Q: What is the target?

A: The small subunit of an archaeal phosphomevalonate dehydratase. The binder is a nanobody, numbered sequentially along its chain rather than by an antibody scheme. All structures and binding outcomes here are computed, not measured.

Q: I have these sequences.

Target: MKHIQLKGRTISKGQVEGEAIVSHKPISFLGGVNDDGIIIDKENELYGKSIKDKIFVFPTGKGSTVGSYVIYALAKKGILKGIINSQCEVIVATGAILGKIPLVDNIDISKINNGDRVIINGDNGTIKLFKEE

Starting nanobody: QVQLVESGGGLVQAGGSLRLSCAASGSISRLNTMGWYRQAPGKERELVAAIDTNGATLYADSVKGRFTISRDNAKNTVYLQMNSLKPEDTAVYYCNFIDHRYIGGPLYVDQYWGKGTPVTVSS

Here is the predicted structure of the unmutated complex.
């Protein structure tokens, strides 16, 4: 088993480990993710997939600042456990901080594939990626 | 430096209606989100409804179709119209305000809570 360490910026502190689920498109939490953590945006390549128990990787957030409330609710339910962004914006940052979801941005997310095992260290802004083969 | 004052709670019989108000005062940015949470005895605080300055809304499933959130941006006041009330709606209702300020550096999260207004729905 190999691992790669990426250095980014801490947006929300904490440490978490999980399997990556990766969107290459911006995410609107209001209207794009339901209260069970299912992607419901039909234009997203993850349509119908669940973020539950996964590290959610996407370039940036978009849409309404009400999306911060959606993120908070998903955190309280234990559905959303970690976020990695290319460039975090105010909606996602606010929701993650309030929901105590570890979040690191300034990461080249092209290095993270669906199913990769990742560790977010939001205390020092690092990501460990575990690669098979 | 935002203060929130809730009003409009009280005792009502099942099937009745109440209208909650929450006025925000102080230093308020143009990009903000207001909402209502509630907490019943022995339960965790849960989101009821939220609204942004453009009128986009979110409702908890348990209140959809019965509750309506609205806001008056000129007064920085949010309202919750609660219709068809049920005993399970009994809770302390808290106004919530998030000020989304970004000043070219690390994000500052400014969240404010009201003192809460009790709502009791009797059978």

Where is the site?

A: It centers on two helical stretches of the target, T65 to V70 and V90 to L98, bordered by a strand and loops.

Q: The first trial is L31Q+I51M+N96K. Binder L31 rests on target T65, I51 grazes target V66, and N96 hydrogen-bonds to target Y69. What is the predicted effect on binding?

A: Decline. Q31 makes no steady contact, M51 still grazes V66, and K96 keeps a backbone hydrogen bond with Y69. Binder E44 also loses its salt bridge to target K76. These losses may explain it, though no single swap can be blamed. The starting design remains the template, the best so far, on which each trial builds.

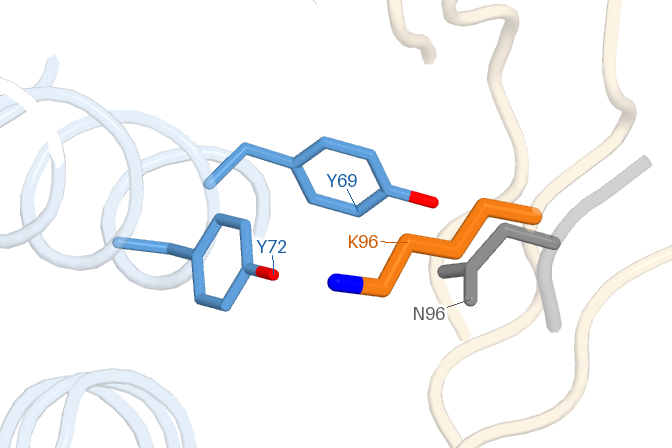
N96K near target Y69 and Y72, with the old side chain gray, the new one orange and target residues blue. Each close-up shows one of several predicted models, with close polar atoms joined by dashes; the text goes by what most predictions agree on, which may be fewer bonds.

Q: In CDR3, L107 leans on target A93. What outcome would you anticipate from L107Y?

A: A predicted improvement, so this becomes the template. Y107 keeps A93, adds target I11, E89 and V90, and hydrogen-bonds to the backbone of target C88. The larger ring probably covers surface beyond leucine's reach, with a hydroxyl suited to its polar edge.

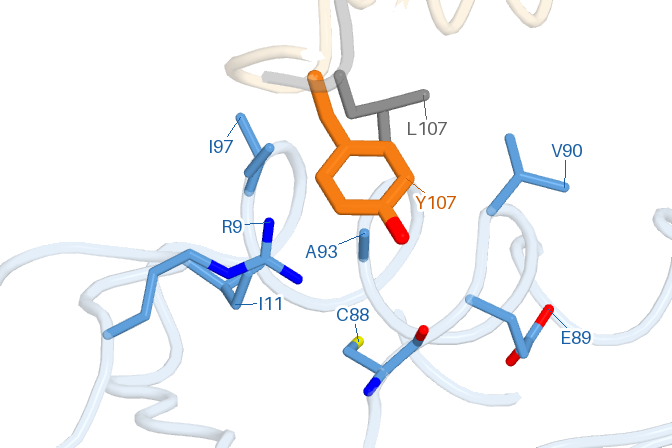
L107Y among target I11, C88, E89, V90 and A93.

Q: Binder G35, in CDR1, skims target Y69, while I98, in CDR3, contacts target Y69 and L98. Is predicted binding impaired by G35Y+I98L?

A: Not at all; it's enhanced, and both swaps enter the template. Y35 lies against Y69, and binder L98 meets target T94 and L98. Binder L58 gains contact with Y69, while T33 and A50 lose theirs and N96 loses its hydrogen bond. The ring plausibly fills space that glycine leaves empty, but neither swap is tested alone.

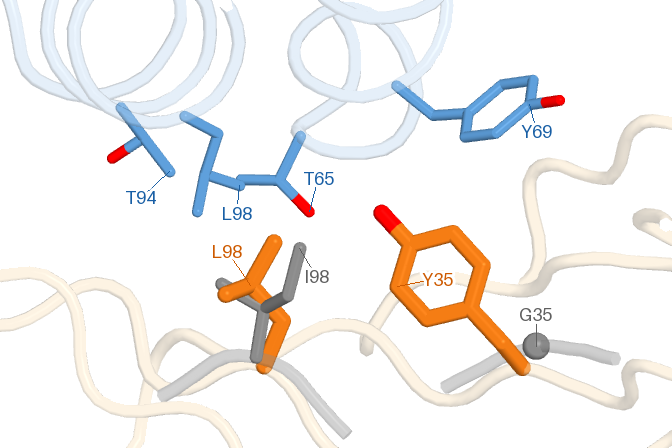
G35Y+I98L with target T65, Y69, T94 and L98.

Q: In CDR2, D52 hydrogen-bonds to target S64, and L58 touches target L30, V66 and Y69. In CDR3, H100 contacts target T65, V90 and T94, hydrogen-bonding to the last. How would you sum up the prediction for D52F+L58M+H100V?

A: A steep decline, and the template stays. The variant has no reliable placement, so its contacts are unknown. Phenylalanine and valine side chains cannot supply the old hydrogen bonds, a possible cause.

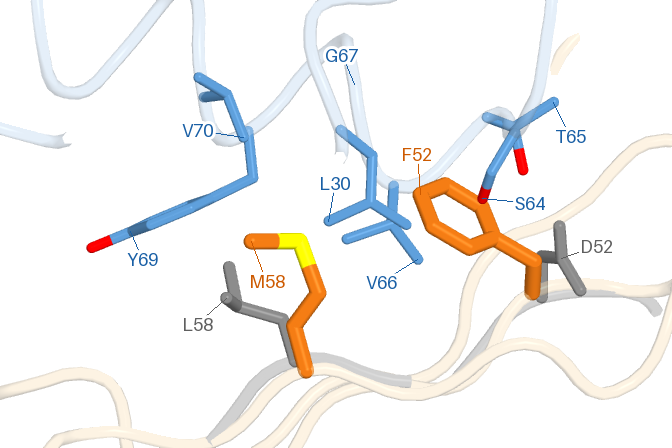
D52F and L58M, overlaid on the template's pose, near target L30, S64, V66 and Y69.

Q: What would you anticipate from D52S+A56N+Y107Q? Besides D52's bond to target S64, it affects A56, which brushes target L30, S64 and V66, and Y107, which lies against target I11, E89, V90 and A93.

A: A large predicted decline, with no trustworthy pose. Serine may be too short to replace aspartate, and glutamine lacks tyrosine's broad face, but their effects can't be separated.

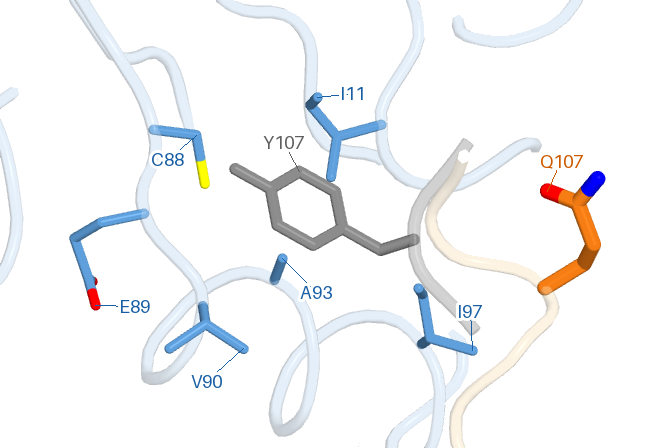
Y107Q, overlaid on the template's pose, near target I11, E89, V90 and A93.

Q: Binder A50 sits against target V66, and Y107 has those same contacts. Does A50F+Y107I impair predicted binding?

A: Yes, severely, and the modelled placement is uncertain. Phenylalanine may crowd a space sized for alanine, or isoleucine may cover too little of tyrosine's patch.

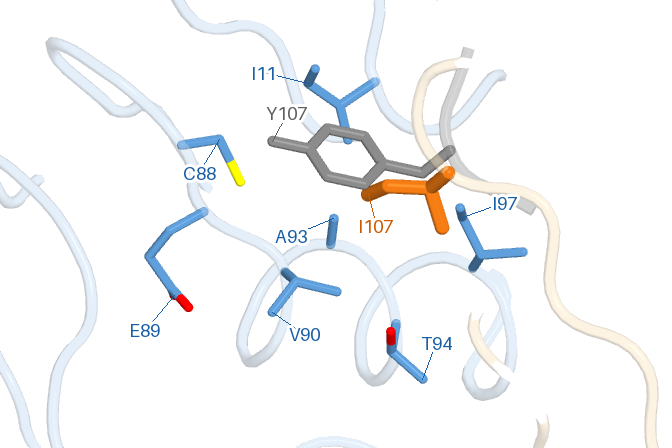
Y107I, overlaid on the template's pose, beside target I11, V90, A93 and I97.

Q: L98I+Y102L+G105D lies entirely in CDR3. Binder L98 contacts target T94 and L98, while Y102 and G105 only graze target R9. A verdict on the predicted effect?

A: Improvement, making this the template. L102 settles on target A93, the restored I98 only skims its neighbors, and D105 has no steady partner. Binder P106 gains target K13, while Y107 keeps I11 but leaves E89, V90 and A93. The loop seems to rearrange, with leucine suiting the small nonpolar A93, though the credit belongs to the set.

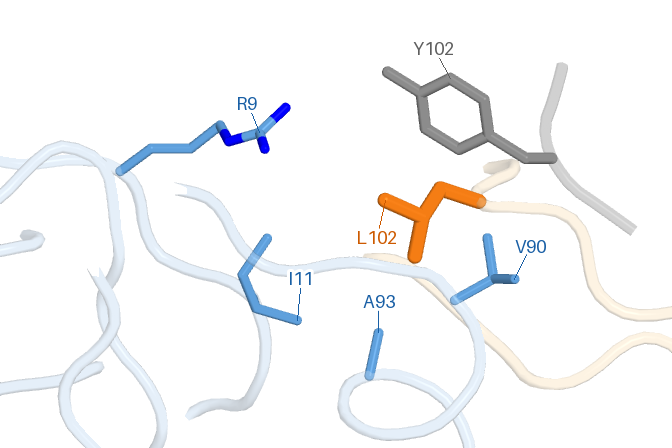
Y102L with target R9, I11, V90 and A93.

Q: In CDR1, N32 has only a glancing contact with target T65. What would you expect from N32S?

A: Essentially no change in predicted binding, so the template keeps N32. Serine grazes T65 too, suggesting that neither side chain contributes much.

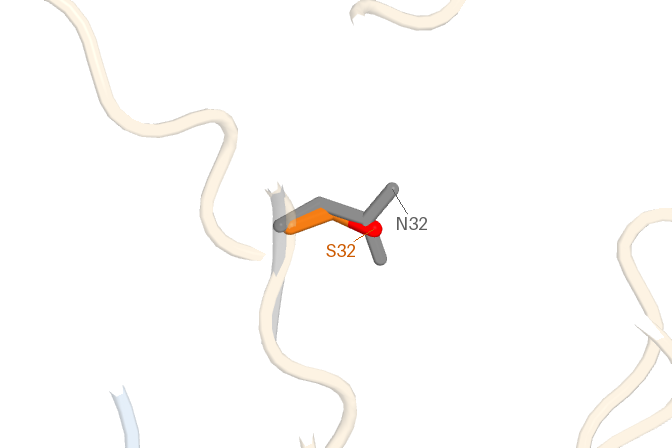
N32S, with no target residue close enough to draw.

Q: Binder I98 lightly touches target T94 and L98. Is binding predicted to suffer with I98D?

A: Yes, it's impaired. D98 only grazes target L98. Binder Q111 gains contact with that leucine, but H100 loses target V90. A charge is probably costly beside this largely nonpolar surface, even where contact is light.

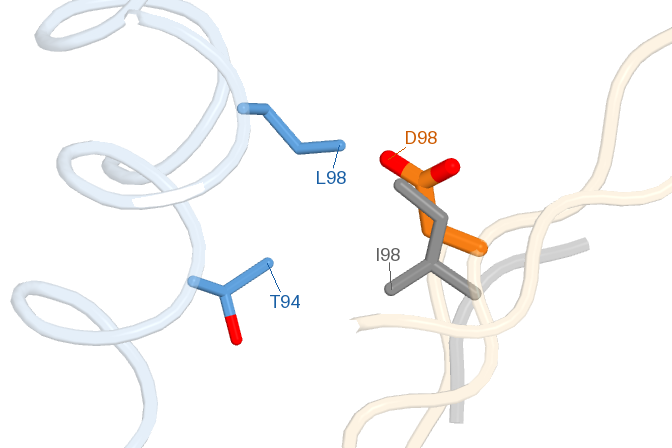
I98D beside target T94 and L98.

Q: Binder T57 skims target L30, and L58 spans target L30, V66 and Y69. What is predicted for T57I+L58F?

A: Decline. I57 has no steady contact, and F58 retains only L30. The rigid ring may fit this patch less well than leucine, though the swap at 57 could contribute.

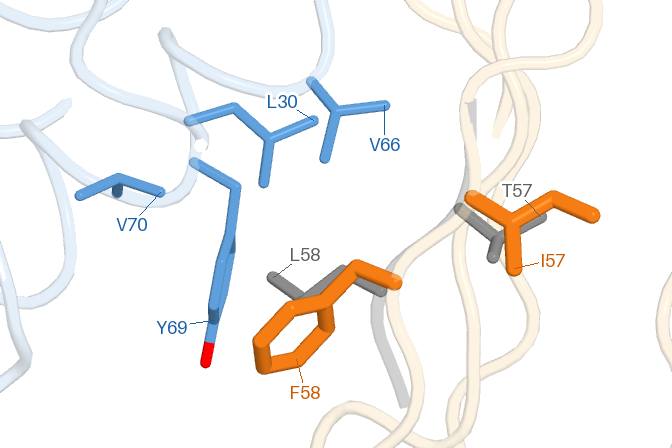
T57I+L58F near target L30, V66, Y69 and V70.

Q: Binder L31 rests on target T65, R101 has no steady partner, and P106 meets target K13. What do you anticipate from L31I+R101Q+P106I?

A: A predicted decline. None of the new side chains holds a steady contact. Binder D105 gains a salt bridge to target R9 and Y107 regains target V90, but H100 loses target T65 and T94, and L102 loses target A93. Removing proline may let CDR3 shift, giving up central contacts for peripheral ones.

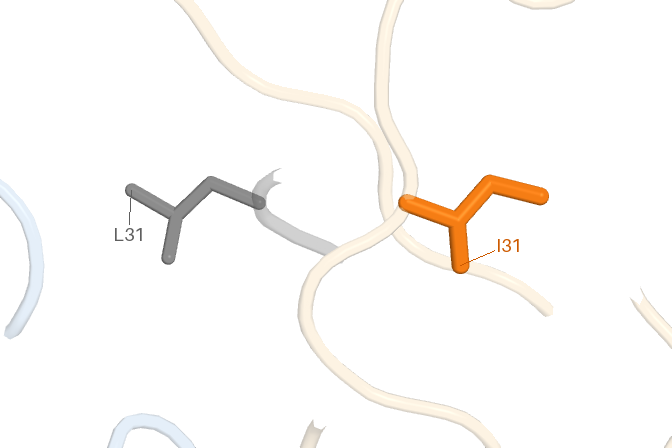
L31I, with the old binder laid onto the new pose and no target residue close enough to draw.

Q: Binder D52 bonds to target S64, and A56 brushes target L30, S64 and V66. Does D52L+A56L impair predicted binding?

A: Yes, greatly, leaving no dependable pose. Lost hydrogen bonding or added bulk could be responsible.

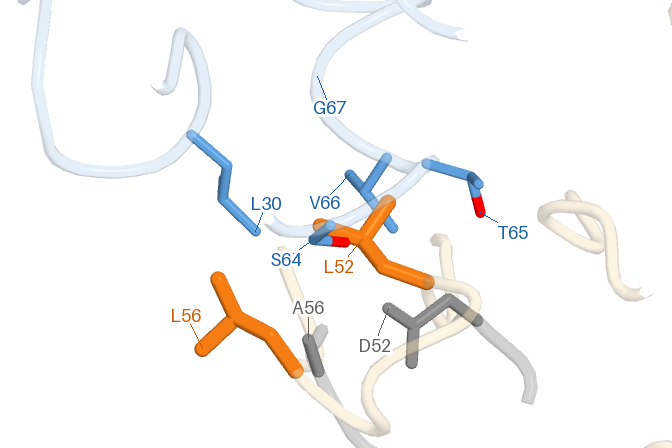
D52L+A56L, overlaid on the template's pose, near target L30, S64 and V66.

Q: And D52L alone, replacing that partner of target S64? Briefly, what is the prediction?

A: A steep decline, again without a credible placement, so this swap suffices by itself. Leucine is close to aspartate in size, which points to the lost polar group. That fits the phenylalanine and serine variants too, although both carry other swaps.

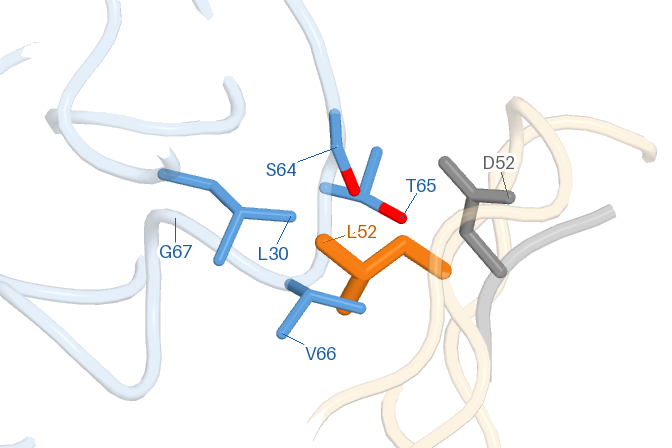
D52L, overlaid on the template's pose, beside target S64, T65 and V66.

Q: Binder L58 covers target L30, V66 and Y69, and L102 sits on target A93. What would you anticipate from L58N+L102Y?

A: A large predicted decline. N58 keeps only L30, and Y102 has no steady contact. Binder Y107 returns to A93, while P106 loses target K13. Both leucines probably provide nonpolar contact that their replacements cannot match.

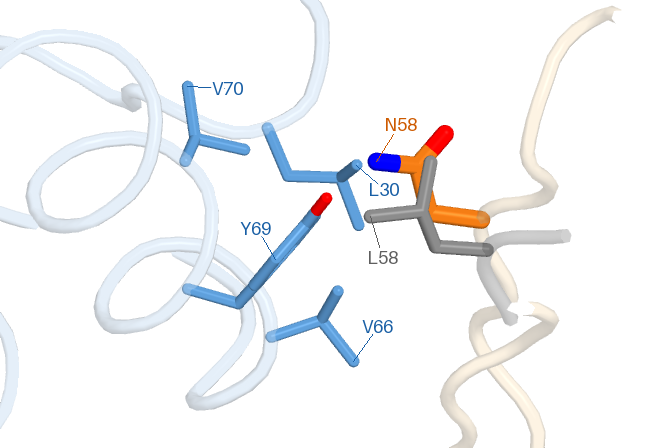
L58N near target L30, V66, Y69 and V70.

Q: Binder T33 hydrogen-bonds to target T65 and touches target V66, T57 skims target L30, and Y107 contacts target I11. Is predicted binding impaired by T33V+T57A+Y107L?

A: Yes, heavily, and no pose is convincing. Valine mimics threonine's shape without its hydroxyl, and leucine undoes an earlier gain. Either could matter, and T57A can't be excluded.

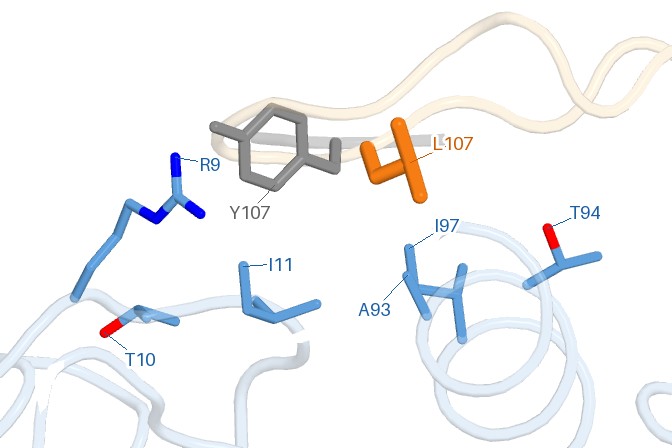
Y107L, overlaid on the template's pose, near target R9, I11, A93 and I97.

Q: What about L58F alone, where the leucine touches target L30, V66 and Y69? A verdict on the prediction?

A: Decline. F58 keeps all those partners, so the contacts don't explain it. A poorer fit for the flat ring is one possibility.

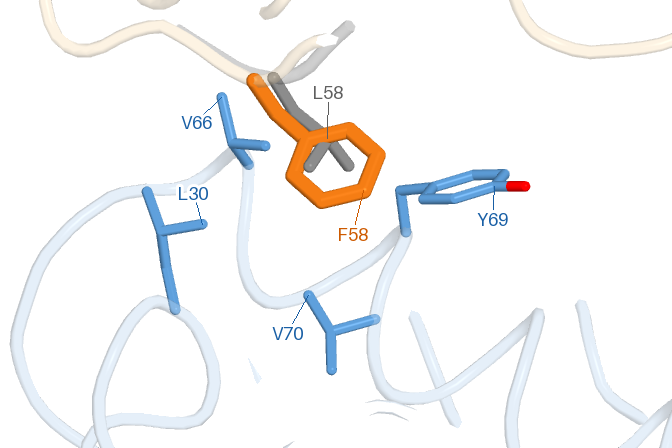
L58F with target L30, V66, Y69 and V70.

Q: Which design comes out best overall?

A: The template from the seventh trial, carrying G35Y+Y102L+G105D+L107Y relative to the start. It is predicted to bind far better than the starting design, with a confidently modelled interface.

Its sequence is: QVQLVESGGGLVQAGGSLRLSCAASGSISRLNTMYWYRQAPGKERELVAAIDTNGATLYADSVKGRFTISRDNAKNTVYLQMNSLKPEDTAVYYCNFIDHRLIGDPYYVDQYWGKGTPVTVSS

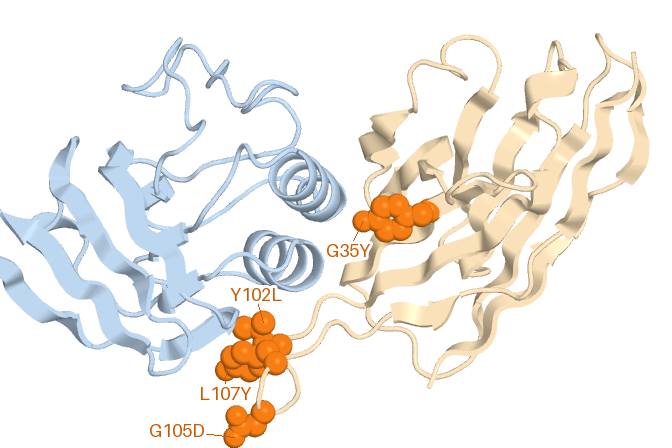
The final complex, with the target pale blue, the binder pale orange and side chains that differ from the start as orange spheres.

Q: What does this target want from a binder?

A: The predictions favor nonpolar coverage of both helices, held by well-placed hydrogen bonds. Binder D52 pairs with target S64, T33 with target T65, and H100 with target T94, though only D52 is tested alone.

Around target L30, V66 and Y69, they favor leucine at binder 58, supported by L47, a small A50 and the aromatic Y35. Binder L31 covers target T65. In CDR3, they favor tyrosine at 107 by target I11, along with L102 on target A93, P106 on target K13, and V109 against target T94, I97 and L98.

They argue against leucine at binder 52, phenylalanine at 58 and aspartate at 98. Less directly, they discourage a polar side chain at 58, a smaller one at 107, and trading helix contacts for a salt bridge at the rim.